# Antibody Fv variants against ribosomal protein bS6

This site on small ribosomal subunit protein bS6 from Listeria monocytogenes serovar 1/2a mixes exposed hydrophobic strand residues with acidic and basic side chains. A binder must cover the greasy surface without burying unpaired charges. All structures and outcomes here are computed predictions, and none is measured.

Target: MARKYEIMYIIRPNIEEDEKKAVVERFDGILTENGAEIIESKEWGKRRLAYEINDYRDGFYHIVKLNADKADSINEFDRLAKISDDIIRHMVIKEEA

Starting design: VH: QVQLQESGPGLVKPSETLSLTCTVSGFIGDFDFWHWVRQAPGKGLEWLGVIYLEGRIKYNTPFTSRLTISVDTSKNQFSLKLSSVTAADTAVYYCARTGDDGLGHWGQGTLVTVSS VL: EIVLTQSPDFQSVTPKEKVTITCRASQSVGSYLHWYQQKPDQSPKLLIKHGSELHSGIPSRFSGSGSGTDFTLTINSLEAEDAATYYCQQSIVLPLTFGQGTKLEIK

The two are predicted to dock like this:
């Protein structure tokens, strides 16, 4: 059964606008290529972090709402986001069924 | 450098509302994850819920009807209210913050006993 | 909900011995599995994050390994102060879930 998920991730602040757009497109693509249906992919803009992460004090927040039948898209997003130089933090939020 | 401290009444009567506050030393930002976790005497850890991103909230399923989590950024505090308590809600209550990954910052915990 | 099952529930151990605790997830958590130590009357303390990363200030006798569904916490040379209850916890999706705990006692 499809479940609803929300992924929040933070892109490094020292990124050019075109590079940031490419990161968003790449990670949206990772989700859809692995079986997710994106409901919404939305910029929240540049925000100050509560605490320093990898010497960064701010970052670009992005939120994706999606449907997925299986965890494949979530797992692949997680794997690639963890090794990306551009994503400094992400969190997966499962919505109530 | 982050420190969290729970405060609130240690004794609550059945059917009433348990109310706790976590005070954060340091800066509460727009985008961080602030959790409540509890542990009944002799039992394991139970995640209750999280507040993040301008008041977005997720509750653990058994608590969705009774639990309210809120934040007051002007006071660097976030709070828990658990309504209609019973003896089963007796536990040590912790506030915690997600660090890099995992819960890297925990309060000292406060015991709340539900008893008449 | 992702269920985490630890093994053993309970172990009596001798100082200086190697201790291994396992955690099995009901579905893949990638590397988003963390280990905590909790001593009596204390809050949990993060030991290992992301399966294998030693948290700041944690002695190097602690190590973690694994990914996906099968994870191991190892204490290479047990010290008396390591008597505690150990929990694994996944953070890949909410709700966050913990293992049932593994209690280590000193012989």
């Amino acid at each position: 059964m499809a479940r609803k998920y929300e992924i929040m991730y933070i892109i490094r602040p020292n990124i050019e606008e075109d590079e940031k757009k490419a990161v968003v497109e790449r990670f949206d693509g990772i989700l859809t290529e692995n079986g997710a249906e994106i409901i919404e992919s939305k910029e929240w803009g540049k925000r100050r972090l509560a605490y320093e992460i990898n010497d960064y004090r701010d970052g670009f927040y992005h939120i994706v709402k999606l449907n997925a039948d299986k965890a494949d898209s979530i797992n692949e997003f997680d794997r690639l986001a963890k090794i990306s130089d551009d994503i400094i933090r992400h969190m997966v939020i499962k919505e109530e069924a | 450098q982050v420190q969290l401290q729970e405060s609130g009444p240690g004794l609550v009567k059945p059917s009433e509302t348990l109310s706790l506050t976590c005070t954060v030393s340091g800066f509460i930002g727009d985008f961080d994850f602030w959790h409540w976790v509890r542990q009944a005497p002799g039992k394991g850890l139970e995640w209750l819920g999280v507040i993040y991103l301008e008041g977005r909230i997720k509750y653990n399923t058994p608590f969705t009807s009774r639990l309210t989590i809120s934040v007051d950024t002007s006071k660097n505090q976030f709070s828990l209210k658990l309504s209609s308590v019973t003896a089963a809600d007796t536990a040590v209550y912790y506030c915690a913050r997600t660090g890099d990954d995992g819960l890297g910052h925990w309060g000292q915990g406060t015991l709340v006993t539900v008893s008449s | 909900e992702i269920v985490l099952t630890q093994s053993p529930d309970f172990q009596s151990v001798t100082p200086k011995e190697k201790v291994t605790i396992t955690c099995r997830a009901s579905q893949s958590v990638g590397s988003y599995l963390h280990w905590y130590q909790q001593k009596p009357d204390q809050s949990p303390k993060l030991l290992i994050k992301h399966g294998s990363e030693l948290h700041s200030g944690i002695p190097s006798r602690f190590s973690g390994s694994g990914s996906g569904t099968d994870f191991t916490l190892t204490i290479n040379s047990l010290e008396a102060e390591d008597a505690a209850t150990y929990y694994c916890q996944q953070s890949i999706v909410l709700p966050l879930t913990f293992g049932q705990g593994t209690k280590l006692e000193i012989k």

Numbering is sequential along each chain, not an antibody scheme. Binder residues carry VH or VL, and unprefixed residues are the target's. Each variant is built on and compared with the running best, and only superior variants carry forward.

## 1. VH W34T / VL S31R

The start has no reliable pose, so the contacts of VH W34 (CDR-H1) and VL S31 (CDR-L1) are unknown. The variant is superior by the score and becomes the running best. VH T34 makes no lasting contact and VL R31 only grazes K82, which does little to explain the gain.

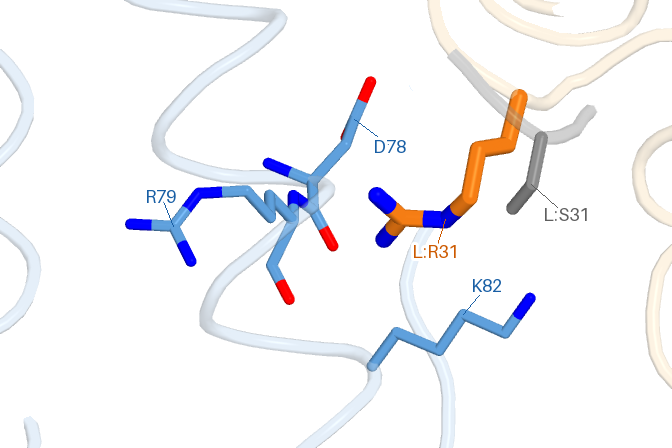
VL S31R near D78, R79 and K82, with the old side chain gray, the new one orange and target residues blue. Here and below, any dashes link polar atoms that lie close in one sampled model; the text goes by what most predictions agree on, which may be fewer bonds.

## 2. VH E54M

In CDR-H2, VH E54 lies against W44 and salt-bridges R47. Methionine is slightly superior by the score and carries forward. It rests on R47 without pairing its charge, suggesting that the salt bridge is worth little in this pose.

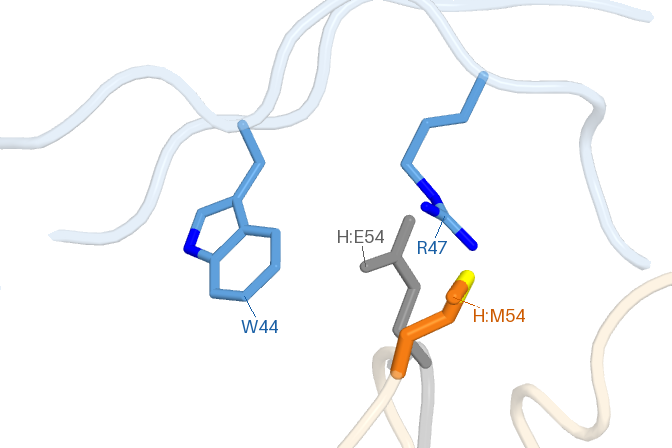
VH E54M beside W44 and R47.

## 3. VH L53F

VH L53, also in CDR-H2, touches Y61 and I63. By the score, the variant is inferior. The ring adds W44 and R47, but the pose shifts and E6 loses its hydrogen bond with VH Y52 and its salt bridge with VH R56. Those losses may outweigh the extra packing.

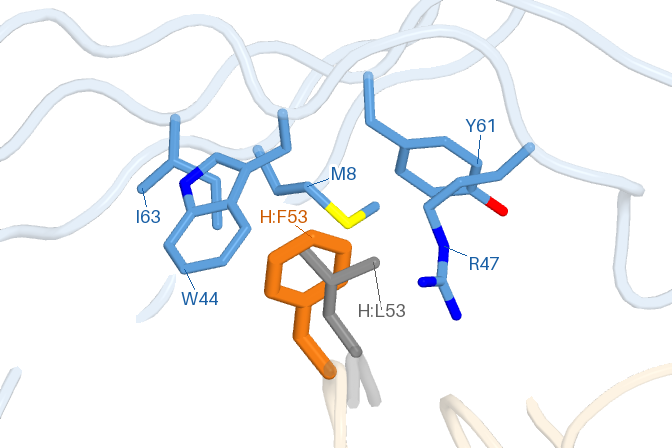
VH L53F among W44, R47, Y61 and I63.

## 4. VH M54E/G99E/D101Q

VH M54 rests on R47. In CDR-H3, VH G99 brushes Y51, while VH D101 hydrogen-bonds to Y51 and salt-bridges R89. The combination is superior by the score and is kept.

In a shifted pose, VH E54 pairs with K42 and K65, and VH E99 meets Y51. VH Q101 lies on M91 and hydrogen-bonds to the V92 backbone. A neutral amide plausibly suits that strand, but no mutation can be credited alone.

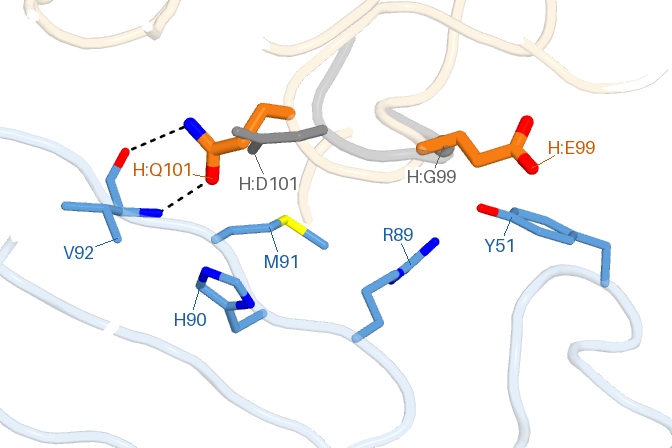
VH D101Q/G99E near Y51, R89, M91 and V92, with the old binder laid onto the new pose.

## 5. VH L53Y/D100Y/H105F

VH L53 now contacts E6 and M8. In CDR-H3, VH D100 skims Y51 and R89, and VH H105 leans on Y51. This set is inferior by the score.

VH Y53 hydrogen-bonds to E6, VH Y100 reaches the patch around M8 and Y61, and VH F105 has no stable partner. The added bulk may drive the accompanying shift, which breaks the salt bridge from VH D32 to R47.

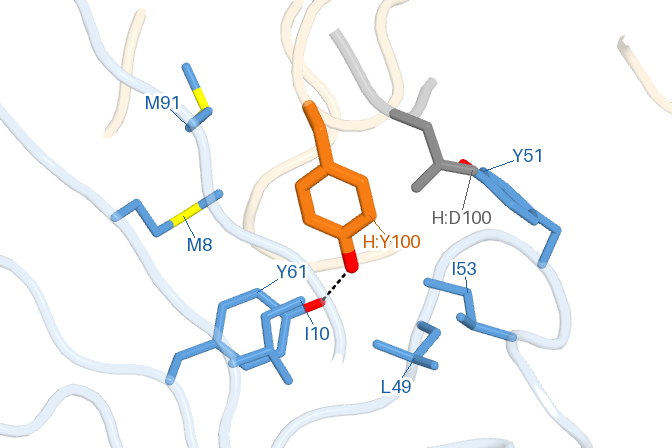
VH D100Y near M8, I10, I53 and Y61, with the old binder overlaid on the new pose.

## 6. VH E99G/Q101D / VL V93I

VH E99 touches Y51, VH Q101 holds M91 and V92, and VL V93 in CDR-L3 meets K94 and E96. The variant is about level by the score and is not kept. As the pose moves, VH D101 regains Y51 and R89, VH G99 grazes Y51, and VL I93 meets V92. One contact set seems to compensate for the other.

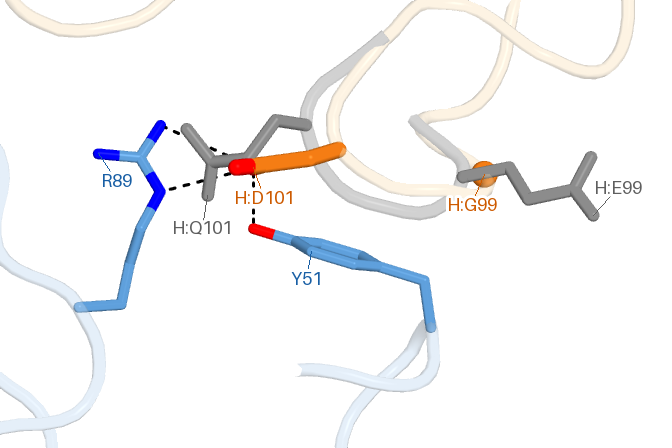
VH Q101D/E99G near Y51 and R89, with the old binder overlaid on the new pose.

## 7. VH L53F / VL L96Y

VH L53 sits against E6 and M8, while VL L96 in CDR-L3 has no consistent target contact. The pair is far inferior by the score. No reliable pose emerges, so contacts cannot explain the drop.

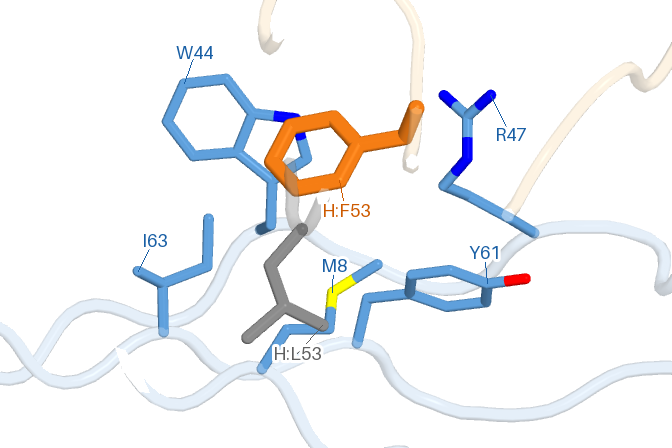
VH L53F near M8, W44 and I63, with the old binder overlaid on the new pose.

## 8. VH F27Y/L53M / VL I92M

VH F27 in CDR-H1 covers loop residues R48, L49 and A50, and VH L53 touches E6 and M8. VL I92 runs along V92 to K94, sharing a backbone hydrogen bond with K94. By the score, the result is far inferior, and its placement is uncertain. Disturbing several packing sites together may be the cause.

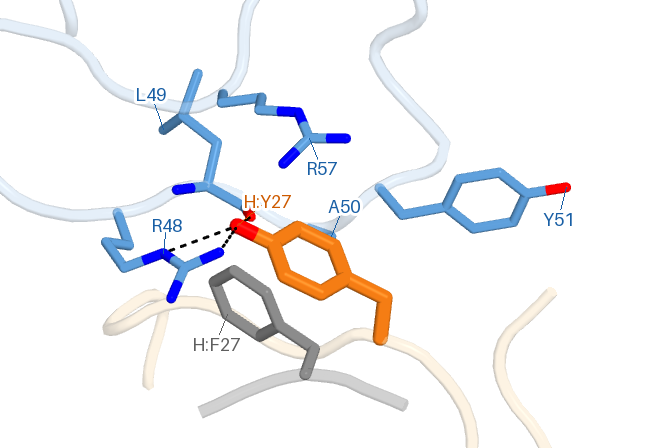
VH F27Y beside R48, L49 and A50.

## 9. VH Q101D / VL V93T

VH Q101 engages M91 and V92, and VL V93 contacts K94 and E96. This variant is far inferior by the score. The pose shifts, VH D101 turns to Y51 and R89, and VL T93 only skims V92 and K94. Unlike variant 6, it makes VL 93 polar and VH 99 to 101 entirely acidic, either of which could be costly.

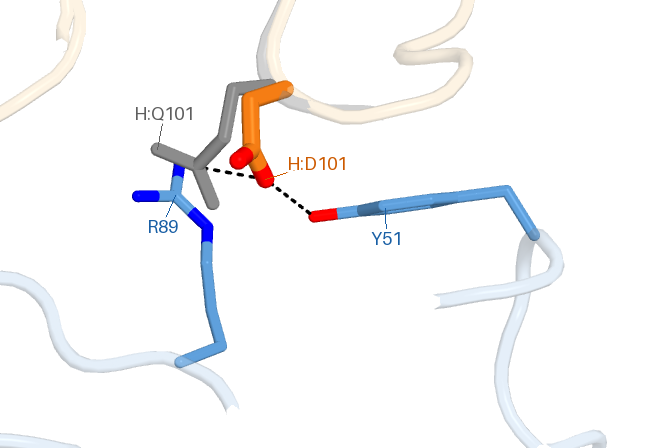
VH Q101D near Y51 and R89, with the old binder overlaid on the new pose.

## 10. VH L53F / VL G30E/L96Y

VH L53 touches E6 and M8, while neither VL G30 (CDR-L1) nor VL L96 holds a target contact. The variant is superior by the score and becomes the running best.

In a new pose, VH F53 meets M8 and I63, and VL Y96 brushes M91 and I93. VL E30 hydrogen-bonds to Y5 and salt-bridges K94. Only VL G30E separates this from variant 7, so it probably anchors a pose that accommodates the rings.

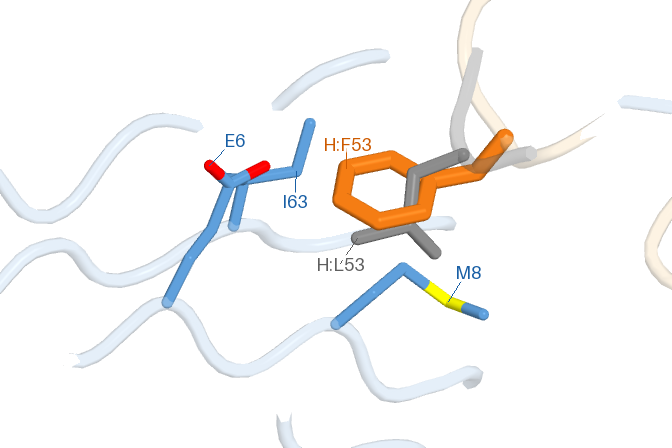
VH L53F near E6, M8 and I63, with the old binder overlaid on the new pose.

## 11. VH T34W

VH T34 has no persistent target partner. Restoring tryptophan is superior by the score and carries forward. It only grazes A50, but VH D30 gains a backbone hydrogen bond with R48 and VH F53 reaches I7. The effect may be indirect, through loop support in this background.

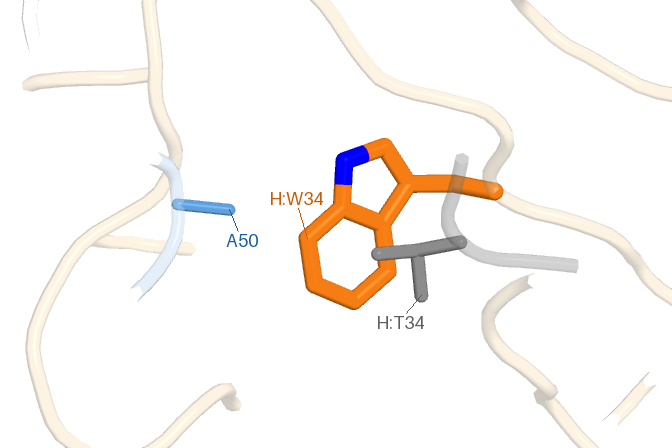
VH T34W beside A50.

## 12. VL E30D

VL E30 bonds to Y5 and K94 and touches A71. By the score, aspartate is roughly equivalent, and glutamate stays. The shorter acid keeps A71 and hydrogen-bonds to N75, which may offset the lost partners.

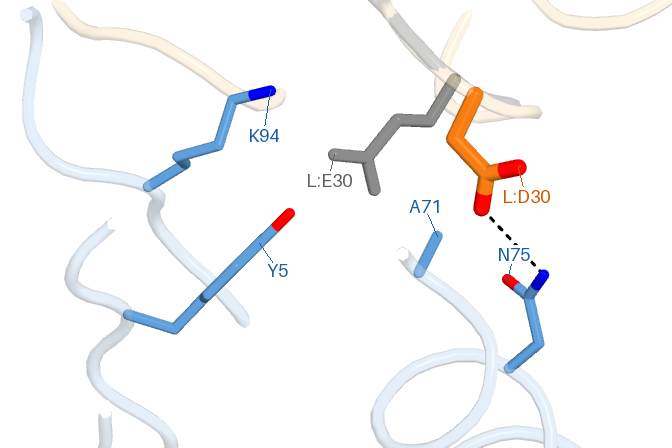
VL E30D among Y5, A71, N75 and K94.

## 13. VH F53L

VH F53 spans E6, I7, M8, M91 and I93. Leucine is inferior by the score. It reaches only M8 and W44, suggesting that the ring bridges the strands better in this pose. The opposite preference in variant 3 points to a dependence on context.

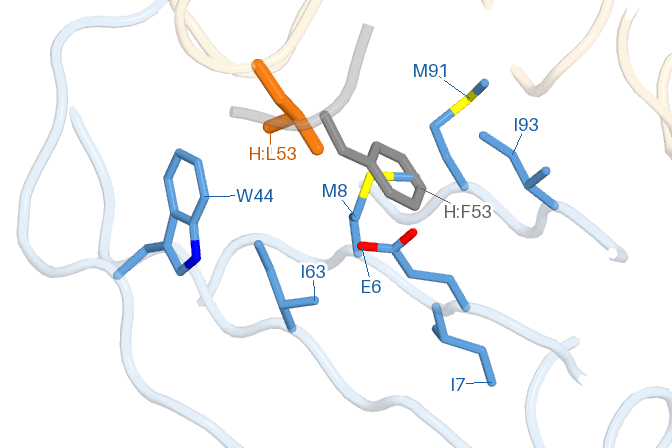
VH F53L among M8, W44, M91 and I93.

## 14. VH E54W/Q101L / VL E30F

VH E54 pairs with K42, VH Q101 bonds to the V92 backbone, and VL E30 holds Y5 and K94. The score ranks this hydrophobic set as inferior. After a shift, VH W54 lies on W44 and R47, VH L101 on R89 and M91, and VL F30 on Y5 and the helix around I74. Packing apparently fails to replace the polar bonds, though individual costs are unresolved.

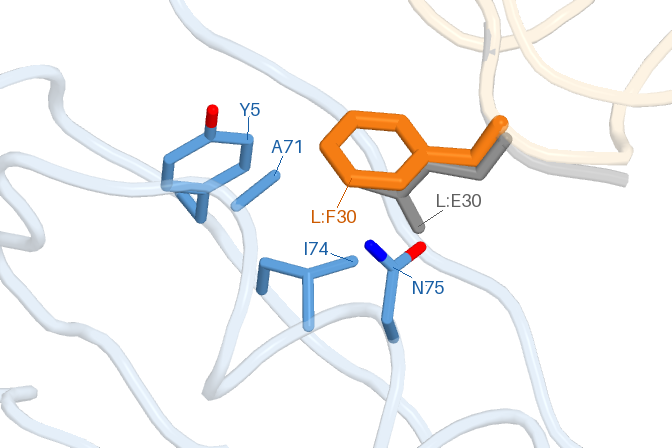
VL E30F near Y5, A71, I74 and N75, with the old binder overlaid on the new pose.

## 15. VH F53L/Q101D

VH F53 covers the strands around M8 and I93, and VH Q101 engages M91 and V92. The variant is far inferior by the score, with no dependable pose. The drop exceeds that of variant 13, implicating aspartate, perhaps through the lost backbone bond or crowded acids in CDR-H3.

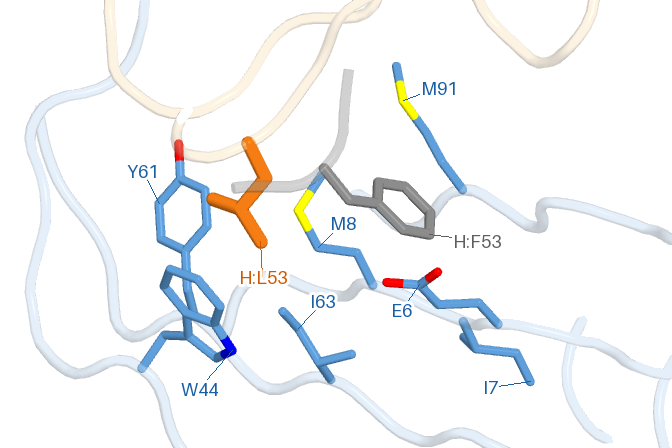
VH F53L near E6, I7, M8 and M91.

## 16. VH F53Y / VL E30W

VH F53 reaches from M8 to M91 and I93, while VL E30 bonds to Y5 and K94. By the score, the pair is inferior. VH Y53 hydrogen-bonds to E6 but leaves M91 and I93. VL W30 lies against Y5 and the helix without the acid's bonds. Either loss could be responsible.

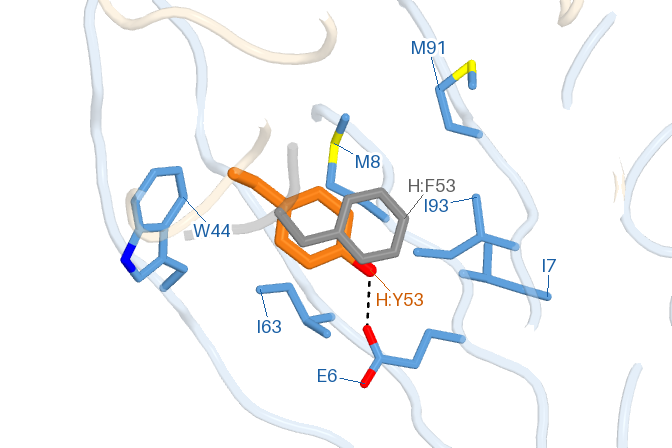
VH F53Y among E6, M8, W44, M91 and I93.

## 17. VL E30G

VL E30 contacts Y5, A71 and K94. Glycine is far inferior by the score. It holds no target contact, the pose shifts, and even distant VH V2 loses Y51. This single mutation supports an anchoring role for the acid.

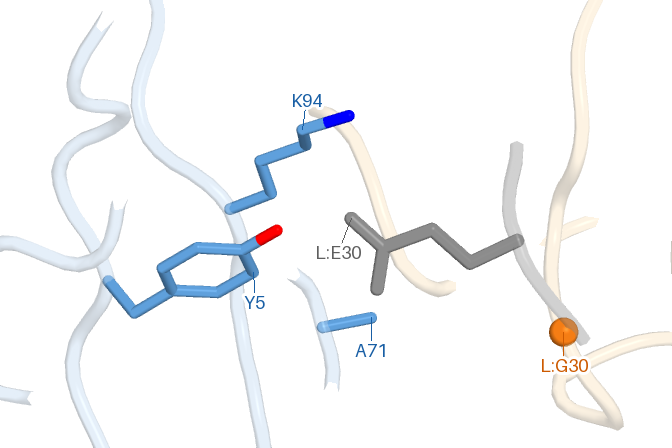
VL E30G beside Y5, A71 and K94.

## The overall best and what the target favors

Variant 11 is the overall best, far superior to the start by the score and with a confidently predicted interface. Its net mutations are VH L53F/G99E/D101Q and VL G30E/S31R/L96Y.

Final design: VH: QVQLQESGPGLVKPSETLSLTCTVSGFIGDFDFWHWVRQAPGKGLEWLGVIYFEGRIKYNTPFTSRLTISVDTSKNQFSLKLSSVTAADTAVYYCARTEDQGLGHWGQGTLVTVSS VL: EIVLTQSPDFQSVTPKEKVTITCRASQSVERYLHWYQQKPDQSPKLLIKHGSELHSGIPSRFSGSGSGTDFTLTINSLEAEDAATYYCQQSIVLPYTFGQGTKLEIK

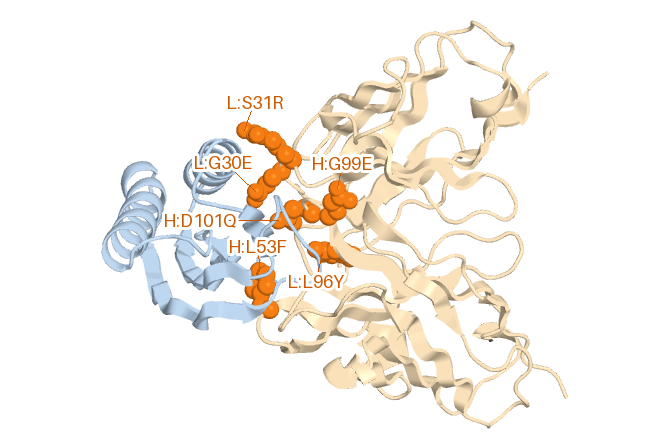
The final complex, with the target pale blue, the binder pale orange and side chains that differ from the start as orange spheres.

The predictions favor hydrophobic cover over M8, M91 and I93, supplied by VH F33, VH F53, VL I92 and VL Y96. Hydrogen bonds to the target backbone come from VH D30, VH Q101 and VL I92. Around these, charges pair up: VH D30 with R47, VH E54 with K42, VH R56 with E6, and VL E53 with K82.

The clearest modelled preferences are for an acid at VL 30 and, with that in place, phenylalanine at VH 53 and tryptophan at VH 34. Glutamine is favored over aspartate at VH 101 when VH E99 is present. The predictions disfavor glycine at VL 30 in the final background and, on the evidence of combined mutations, trading polar anchors for bulky hydrophobic side chains.